# Edits to a minibinder against a YaeF/YiiX amidase

The target was a permuted papain-like amidase enzyme (YaeF/YiiX, C92 family) from Bacteroidales.

Target sequence: MKRRNIILFCCLLALAYSCSNKNEIRDGDLLFVVAEDHGLSSAISRVTQTEMKTNYEHVAIIHISSDTIWVLDASPKDGTRKILLQDFMDERGSAVYRYRLKDEYRGSIEKGWILAEEMLGKPYNFSYIWNDTSHYCSEFIYRMFENDSIFELNPMTFIDPETGEFDDTWVAHYDSLGMVIPEGEPGCNPNGLAASDKLEFLGPFHF

Starting binder sequence: MTVREVFIEMYDIVQRTGREEDIEAFLRRLDEEGLLDKTAASLHIFFTFVFSSDKASRVLEEYLARRQ

Backbone model:
Amino acid sequence: MKRRNIILFCCLLALAYSCSNKNEIRDGDLLFVVAEDHGLSSAISRVTQTEMKTNYEHVAIIHISSDTIWVLDASPKDGTRKILLQDFMDERGSAVYRYRLKDEYRGSIEKGWILAEEMLGKPYNFSYIWNDTSHYCSEFIYRMFENDSIFELNPMTFIDPETGEFDDTWVAHYDSLGMVIPEGEPGCNPNGLAASDKLEFLGPFHF
Amino acid sequence: MTVREVFIEMYDIVQRTGREEDIEAFLRRLDEEGLLDKTAASLHIFFTFVFSSDKASRVLEEYLARRQ
Repeated sequence: MKRRNIILFCCLLALAYSCSNKNEIRDGDLLFVVAEDHGLSSAISRVTQTEMKTNYEHVAIIHISSDTIWVLDASPKDGTRKILLQDFMDERGSAVYRYRLKDEYRGSIEKGWILAEEMLGKPYNFSYIWNDTSHYCSEFIYRMFENDSIFELNPMTFIDPETGEFDDTWVAHYDSLGMVIPEGEPGCNPNGLAASDKLEFLGPFHF
Repeated sequence: MTVREVFIEMYDIVQRTGREEDIEAFLRRLDEEGLLDKTAASLHIFFTFVFSSDKASRVLEEYLARRQ
């Protein structure tokens, strides 16, 4: 066995070791739930001015505390909550991708938990109009990290670019809430968060 | 039932069982209570964007078509 074969063997061991380390669950890992229909998510991307082709419908964050693996998210059902990772995966886990803050940005995680605690126990924000008494999924995650500029917002638009008019379905939605369409207000969505260059993609997640 | 409660209950039905008959039964209940016209667009948005379900979207569209 020559020096060339030894070098190839060592490279294979290094690759295997690297993959194993990335598969460990770490505090602050982000879980992105894949949308079932890619075509329908382009309407969300249009509204929040995101051009990303990845189709995520929900985002949550892993918090490891005292050997327990928690997930924090803003759920349509339960609002801002802290539940076991197993319970989250039983609810939403059929197709989940994992992301992680790059090492140079991980200092934001500890500060993020302070902000997350202030937001817990609040109802889901079905209006997407920002306030301090309710939250939606991507906005909850954004607020955890907003002081460190991990993620960016875009002004929302509800104007159908094909017609130049407000989308009739969105008009009816805000009418049902008794609210004004929040045209131009800051917003985010899971696809826009996943597009942050401060994140590392780790691939499909199973638990 | 409030509009918020409609969203929460329908999310739970789709998440828990996802069966067309359960979705349709809830839509019929909303219709009987006079809430469906007010909430239909919002349900379509949430089937599309919050809990992506082509099945739920189709059941809603078919129900609305039959009402005419």

All structures and binding changes described here were predicted computationally for each variant, and none was measured.

## F49Y

Binder Phe49, on helix 3, rested against target Ala43, Ile44 and Trp170, and this edit added a hydroxyl to its ring. The variant was expected to be a weaker binder than the starting design, which remained the running best. Tyr49 could not be placed reliably, but a hydroxyl would probably be costly to bury among such nonpolar neighbours.

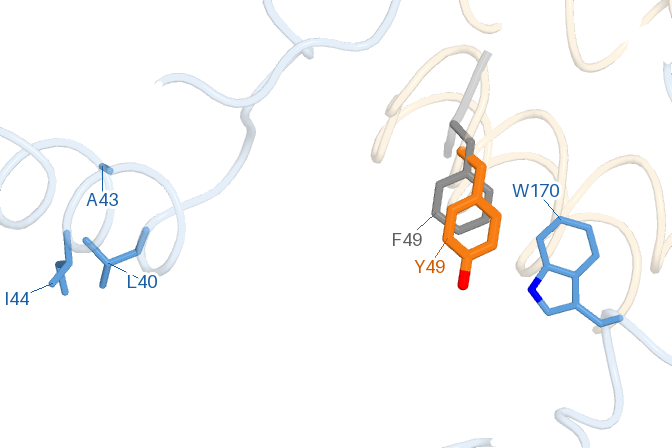
F49Y, with the old side chain in gray, the new one in orange, and target Leu40, Ala43, Ile44 and Trp170 in blue. The close-ups each come from a single predicted structure, whose polar contacts are dashed; the text follows the consensus of the predictions, so the two can differ.

## S52R

Arginine replaced the binder's loop residue Ser52, which lay against target Ala35 and Glu36 and hydrogen-bonded to the Glu36 backbone and, through its own backbone, to Glu57. The modelled interface deteriorated. No dependable arrangement emerged; despite the acidic surroundings, the site may be too tight for arginine.

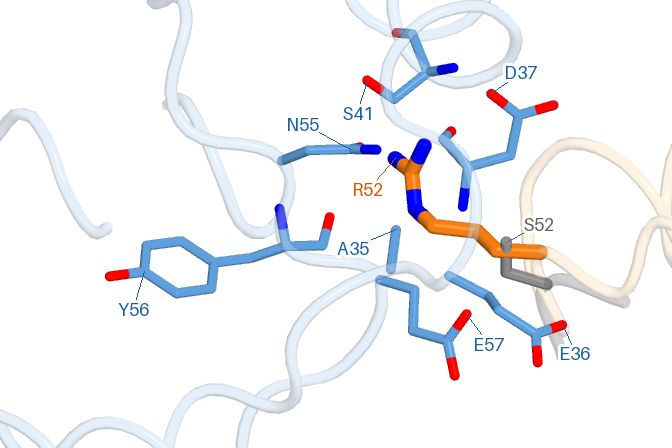
S52R, overlaid on the earlier design's pose, near target Ala35, Glu36, Asp37 and Glu57.

## Y11K/Q15F/I45V

On binder helix 1, Tyr11 touched target Pro76 and Lys77 and hydrogen-bonded to Glu91 and Arg92, while binder Gln15 met Glu91. Binder Ile45, on helix 3, sat against target Thr169, Trp170 and His173. With lysine, phenylalanine and valine in their respective places, the variant was expected to be a much weaker binder. Its placement was uncertain. Losing the tyrosine ring or shortening the isoleucine could each have mattered, but their effects could not be separated.

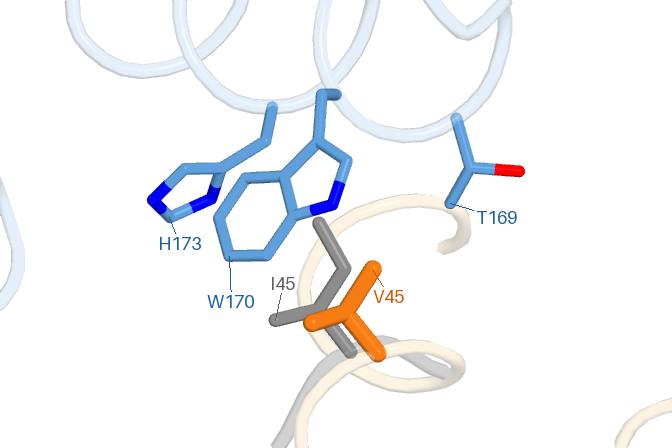
I45V, overlaid on the earlier design's pose, with target Thr169, Trp170 and His173.

## F49N

This edit exchanged binder Phe49, the ring against target Ala43, Ile44 and Trp170, for a small polar amide. The modelled interface deteriorated sharply, leaving no trustworthy contacts to inspect. Together with the smaller loss from tyrosine, this suggested that the patch favors both bulk and a nonpolar surface, and asparagine offers neither.

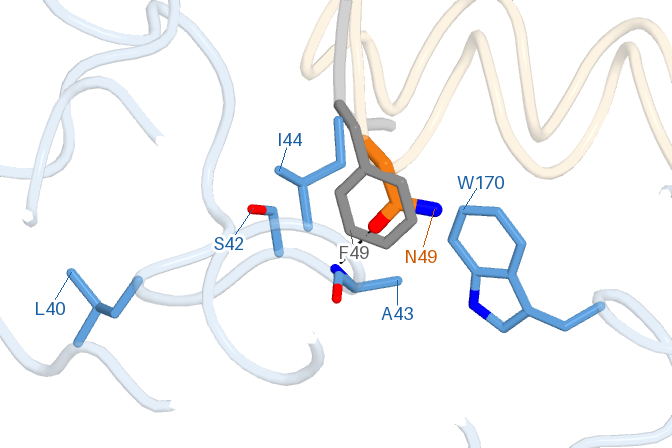
F49N beside target Leu40, Ala43, Ile44 and Trp170.

## Y11Q/Q15I/I45L

Glutamine replaced binder Tyr11, which spanned target Pro76, Lys77, Glu91 and Arg92. Binder Gln15, beside target Glu91, became isoleucine, and binder Ile45, against the target helix bearing Trp170, became leucine. A far weaker binder was expected, and its position on the target was unresolved. Both triple variants so far had removed Tyr11, a plausible cause, although both had also altered the same two other positions.

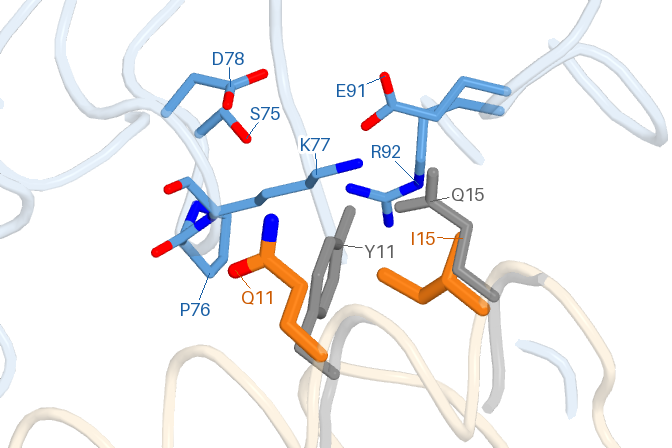
Y11Q/Q15I, overlaid on the earlier design's pose, with target Pro76, Lys77, Glu91 and Arg92.

## Q15M

Binder Gln15, which leaned on target Glu91, was changed on its own to methionine. The modelled interface improved, and this variant became the running best. Met15 lay against target Arg92, and farther along helix 1, binder Val3 gained contact with target Ser176. A flexible, nonpolar methionine may suit the aliphatic stem of an arginine better than an amide does.

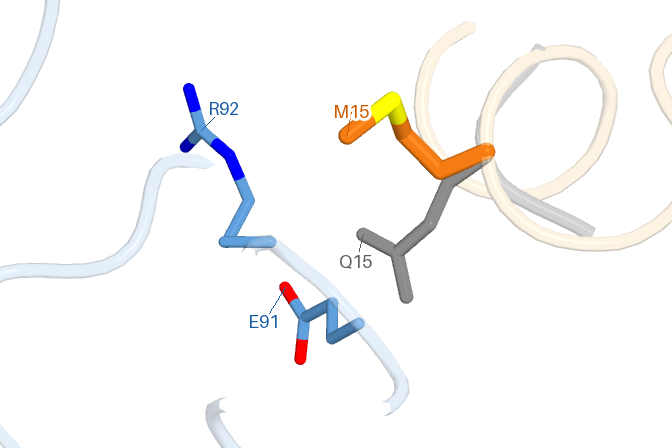
Q15M next to target Glu91 and Arg92.

## I8L

With Met15 carried forward, leucine replaced binder Ile8, a helix 1 residue that had touched target Lys77 in the starting design. The result was expected to be a much weaker binder. There was no reliable complex to explain why. The two residues are isomers, so the position of the side-chain branch probably mattered.

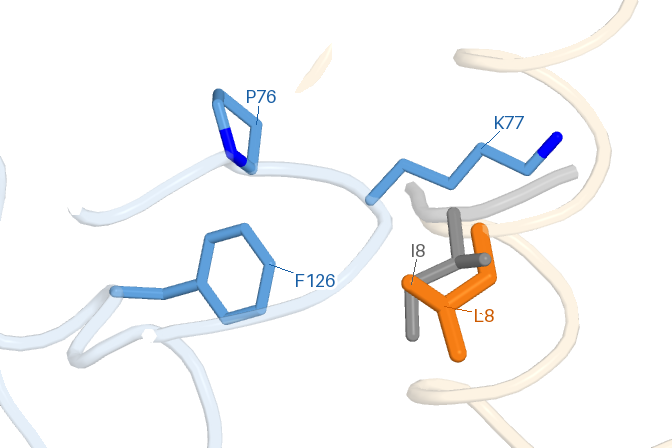
I8L, overlaid on the earlier design's pose, with target Pro76, Lys77 and Phe126.

## R4Y

Binder Arg4, early in helix 1, hydrogen-bonded to the backbone of target Tyr124 and touched Phe126. When it became tyrosine, the modelled interface deteriorated. The new contacts could not be established, but a rigid ring may fit this spot less readily than a flexible chain.

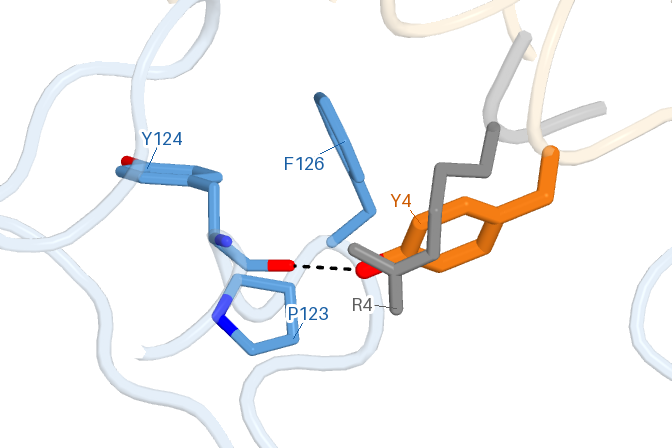
R4Y alongside target Pro123, Tyr124 and Phe126.

## F51V

Valine replaced binder Phe51, in the loop after helix 3, where the ring only grazed target Glu57 and Arg92. This variant was expected to be a much stronger binder and became the running best. Val51 was just as marginal a contact, while binder Val3 drew away from target Ser176 and Leu177, and binder Arg4 from target Phe126. The contacts did not explain the gain; perhaps a smaller residue let the loop settle more comfortably.

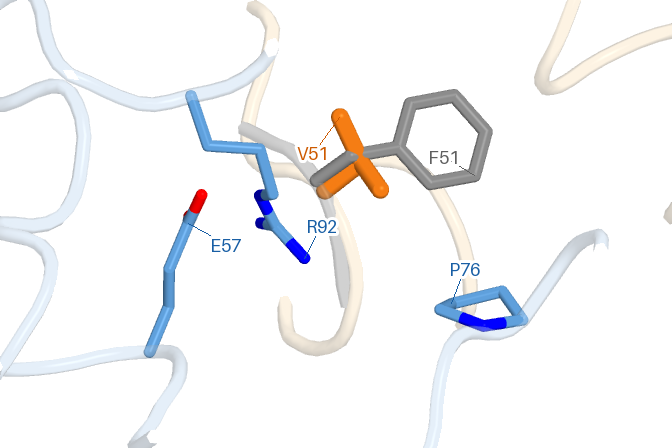
F51V with target Glu57, Pro76 and Arg92.

## D54S

In the design carrying Q15M/F51V, serine replaced binder Asp54 on helix 4. The aspartate touched target Glu36 and His38, hydrogen-bonded to the Gly39 backbone, and bonded through its own backbone to Glu36, whose negative charge lay close to its own. The modelled interface was essentially unchanged, and the edit was not kept. Ser54 retained the backbone bond and added a side-chain hydrogen bond to target Glu36. Relief of charge repulsion may have balanced the lost contacts.

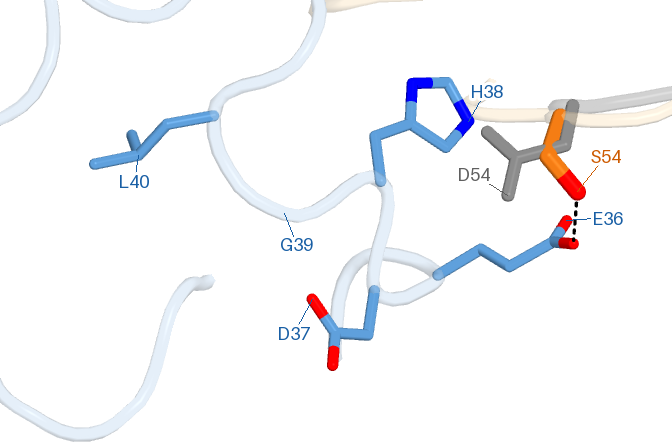
D54S beside target Glu36, His38 and Gly39.

## R4E

This edit reversed the charge of binder Arg4, which now simply hydrogen-bonded to the backbone of target Tyr124. Predicted binding stayed about the same, so arginine was retained. Glu4 gave up that bond and touched target Phe126. Binder Ala41 gained contact with target Thr169, and binder Ser52 shifted from target Glu36 to Ala35. Neither the positive charge nor the hydrogen bond seemed essential, which pointed to shape as tyrosine's earlier problem.

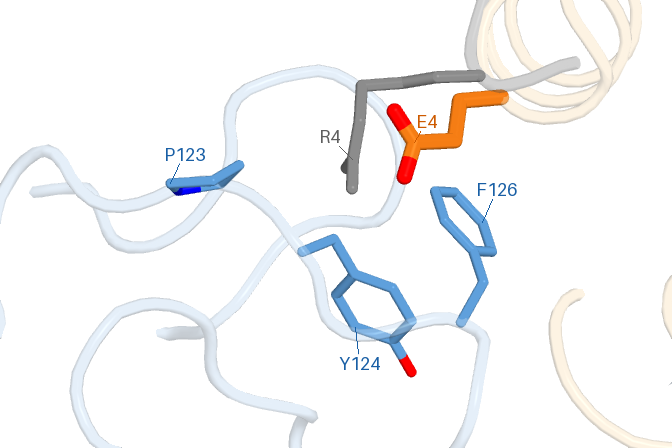
R4E near target Pro123, Tyr124 and Phe126.

## Y11G

Binder Tyr11 lay across target Pro76, Lys77 and Glu91, hydrogen-bonding to the last, and glycine removed its side chain entirely. The modelled interface deteriorated severely, and the binder had no well-defined position. This single edit supported the suspicion that Tyr11 was an anchor, although glycine could also have destabilized helix 1.

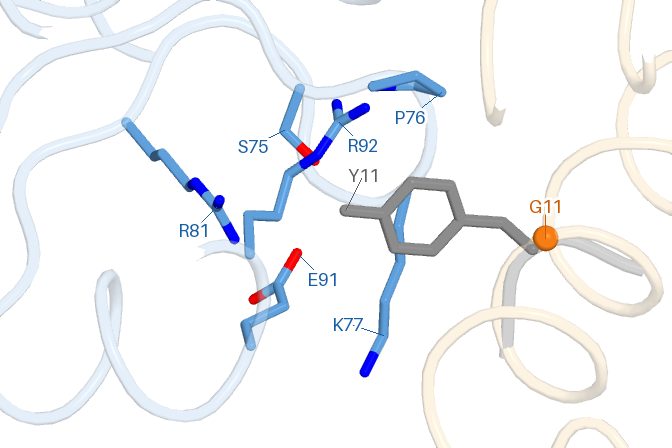
Y11G, overlaid on the earlier design's pose, with target Pro76, Lys77, Glu91 and Arg92.

## S53R

Arginine replaced binder Ser53, a loop residue that only brushed target Glu36. The variant was expected to be a weaker binder. Arg53 formed salt bridges with target Glu36 and Glu57, but binder Ser52 lost a hydrogen bond to Glu57 and moved from Glu36 toward target Ala35. Binder Asp54 also lost its backbone bond to Glu36. The new charge pairs apparently did not repay the disturbance to the loop's existing hydrogen bonds.

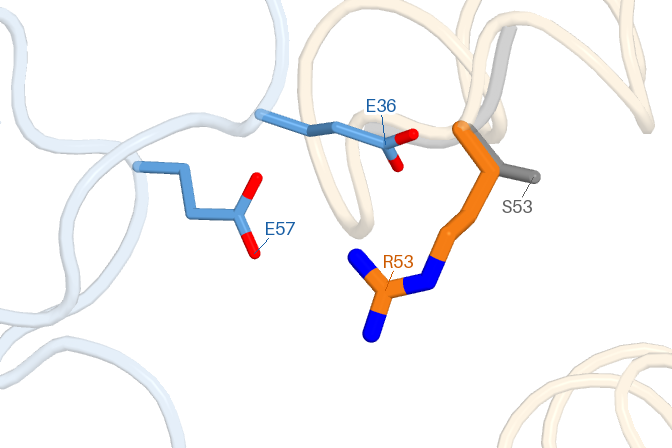
S53R with target Glu36 and Glu57.

## F7M/D12E/K38I

On helix 1, binder Phe7 touched target Phe126 and binder Asp12 formed a salt bridge with target Lys77; on helix 3, binder Lys38 scarcely reached target Ser176. They became methionine, glutamate and isoleucine, and the modelled interface deteriorated. Each new residue kept its predecessor's contacts, and binder Arg4 regained target Phe126. The contacts therefore gave no explanation, and no single edit could be blamed.

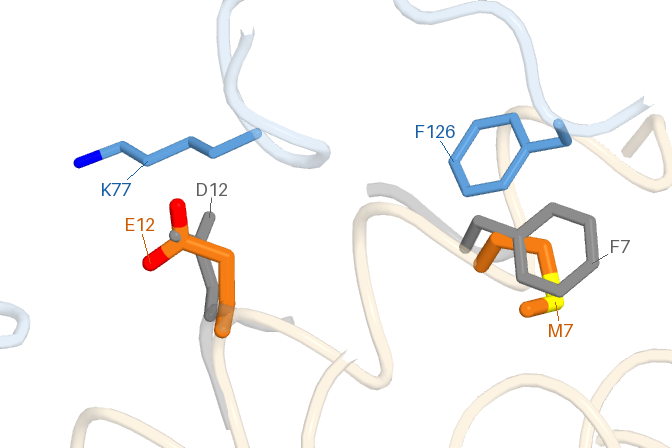
F7M/D12E beside target Lys77 and Phe126.

## R4E/V50N/S52A

Glutamate again replaced binder Arg4, the partner of the target Tyr124 backbone. Asparagine replaced binder Val50, which touched target Pro76 from the end of helix 3, and alanine replaced binder Ser52, which hydrogen-bonded to target Glu36 and Glu57. The combination was expected to be a far weaker binder.

Glu4 met target Phe126. Asn50 kept a backbone bond to target Arg92 but traded Pro76 for hydrogen bonds to target Tyr124 and Tyr128. Ala52 touched target Ala35 and kept its backbone bond to Glu57, but the hydroxyl's bonds were gone, as was the backbone bond from binder Asp54 to target Glu36. Since R4E alone had been neutral, the cost probably came from polarity at position 50, the missing hydroxyl at 52, or both.

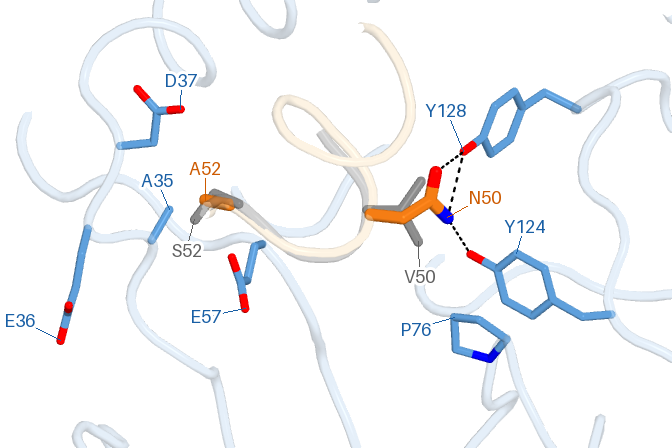
V50N/S52A among target Ala35, Glu36, Glu57, Pro76, Tyr124 and Tyr128.

## A41F

Binder Ala41, on helix 3, sat against target Ala172 and was enlarged to phenylalanine. A steep deterioration of the modelled interface followed, with no credible placement of the binder. Alanine facing alanine implies closely approaching helices, which probably left no room for a ring.

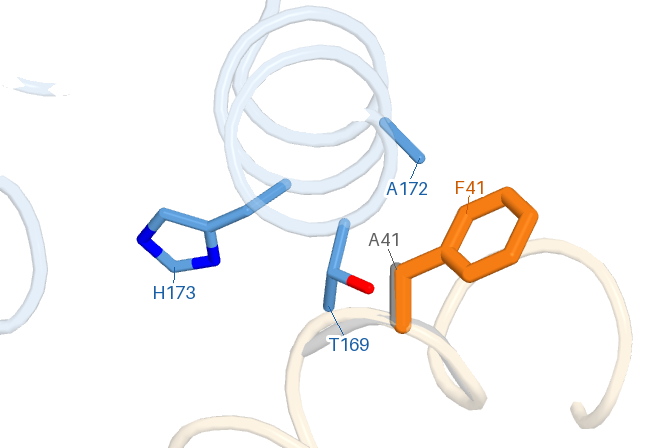
A41F, overlaid on the earlier design's pose, with target Thr169, Ala172 and His173.

## F7L/H44R/F46L

Binder Phe7 on helix 1 and Phe46 on helix 3 both touched target Phe126, and both became leucine. Binder His44, at the fringe of target Thr169, became arginine. The modelled interface improved greatly, making this the running best.

Leu7 still met target Phe126, Arg44 rested against Thr169, and Leu46 had no persistent target contact. Binder Val3 regained target Ser176 and Leu177, and binder Arg4 regained Phe126, while binder Tyr11 eased off target Glu91 but kept its hydrogen bond. Smaller side chains may have let the helices seat better, or arginine's reach may have helped; no variant isolated these effects.

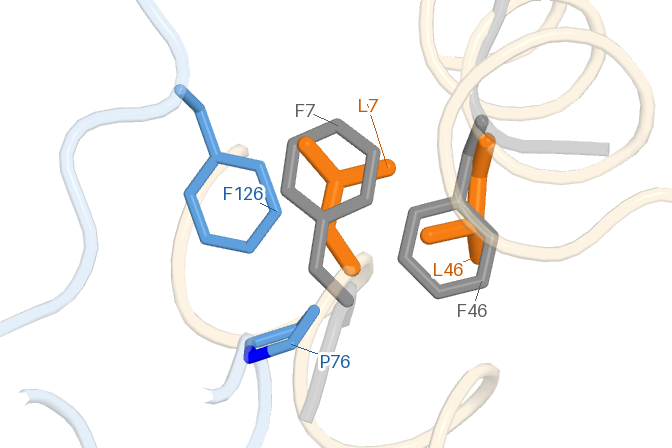
F7L/F46L with target Pro76 and Phe126.

## L7Y

Tyrosine replaced the binder's new Leu7, next to target Phe126. The variant was expected to be a weaker binder, so leucine stayed. Tyr7 still touched Phe126, and binder Ala41 gained target His173, so the contacts did not account for the loss. The extra bulk or the hydroxyl may have been unfavorable here.

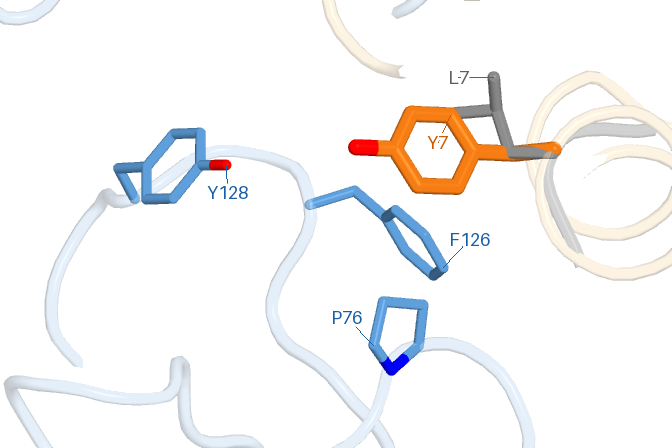
L7Y near target Pro76, Phe126 and Tyr128.

## The final design and what this target wants

The best design overall carried F7L/Q15M/H44R/F46L/F51V. It was expected to be a much stronger binder than the starting design, and its interface was predicted with confidence.

Final binder sequence: MTVREVLIEMYDIVMRTGREEDIEAFLRRLDEEGLLDKTAASLRILFTFVVSSDKASRVLEEYLARRQ

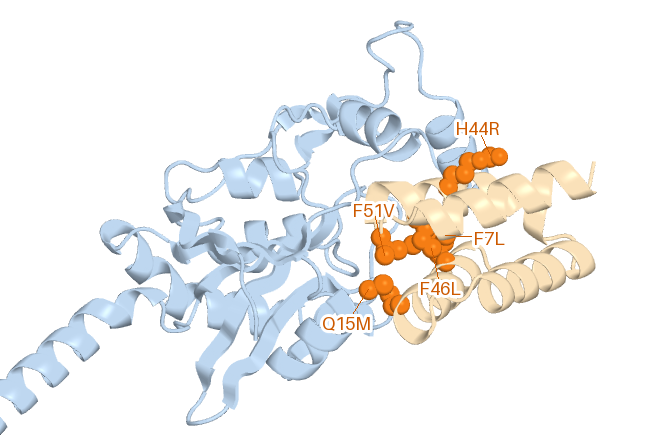
The whole final complex, with the target in pale blue, the binder in pale orange, and side chains that differ from the start as orange spheres.

On binder helix 1, the predictions favored tyrosine at 11, lying over target Pro76 and Lys77 and hydrogen-bonding to Glu91, and methionine at 15, beside target Glu91 and Arg92. Around target Phe126, they preferred leucine to tyrosine at binder position 7 and isoleucine to leucine at 8. Position 4 accepted arginine or glutamate better than tyrosine. Binder Asp12 paired with target Lys77 but was never edited alone.

On binder helix 3, they favored a small residue at 41, opposite target Ala172, and a nonpolar aromatic ring at 49, which ended up against target Tyr128 and Trp170. Binder Ser42, Arg44 and Ile45 lined the target helix running from Thr169 to Ser176, and binder Val50 covered target Pro76, though their individual contributions were not established. In the binder's following loop, the predictions favored valine over phenylalanine at 51 and serines at 52 and 53, preserving the hydrogen bonds to target Glu36 and Glu57.

They argued against bulk at binder position 41, polar groups at 49, removal of Tyr11, and arginine at 52 or 53, however inviting the nearby acidic residues looked. Extra salt bridges did not ensure a better modelled interface, and both large predicted gains came in variants that exchanged phenylalanine for smaller nonpolar residues while leaving binder Phe49 in place.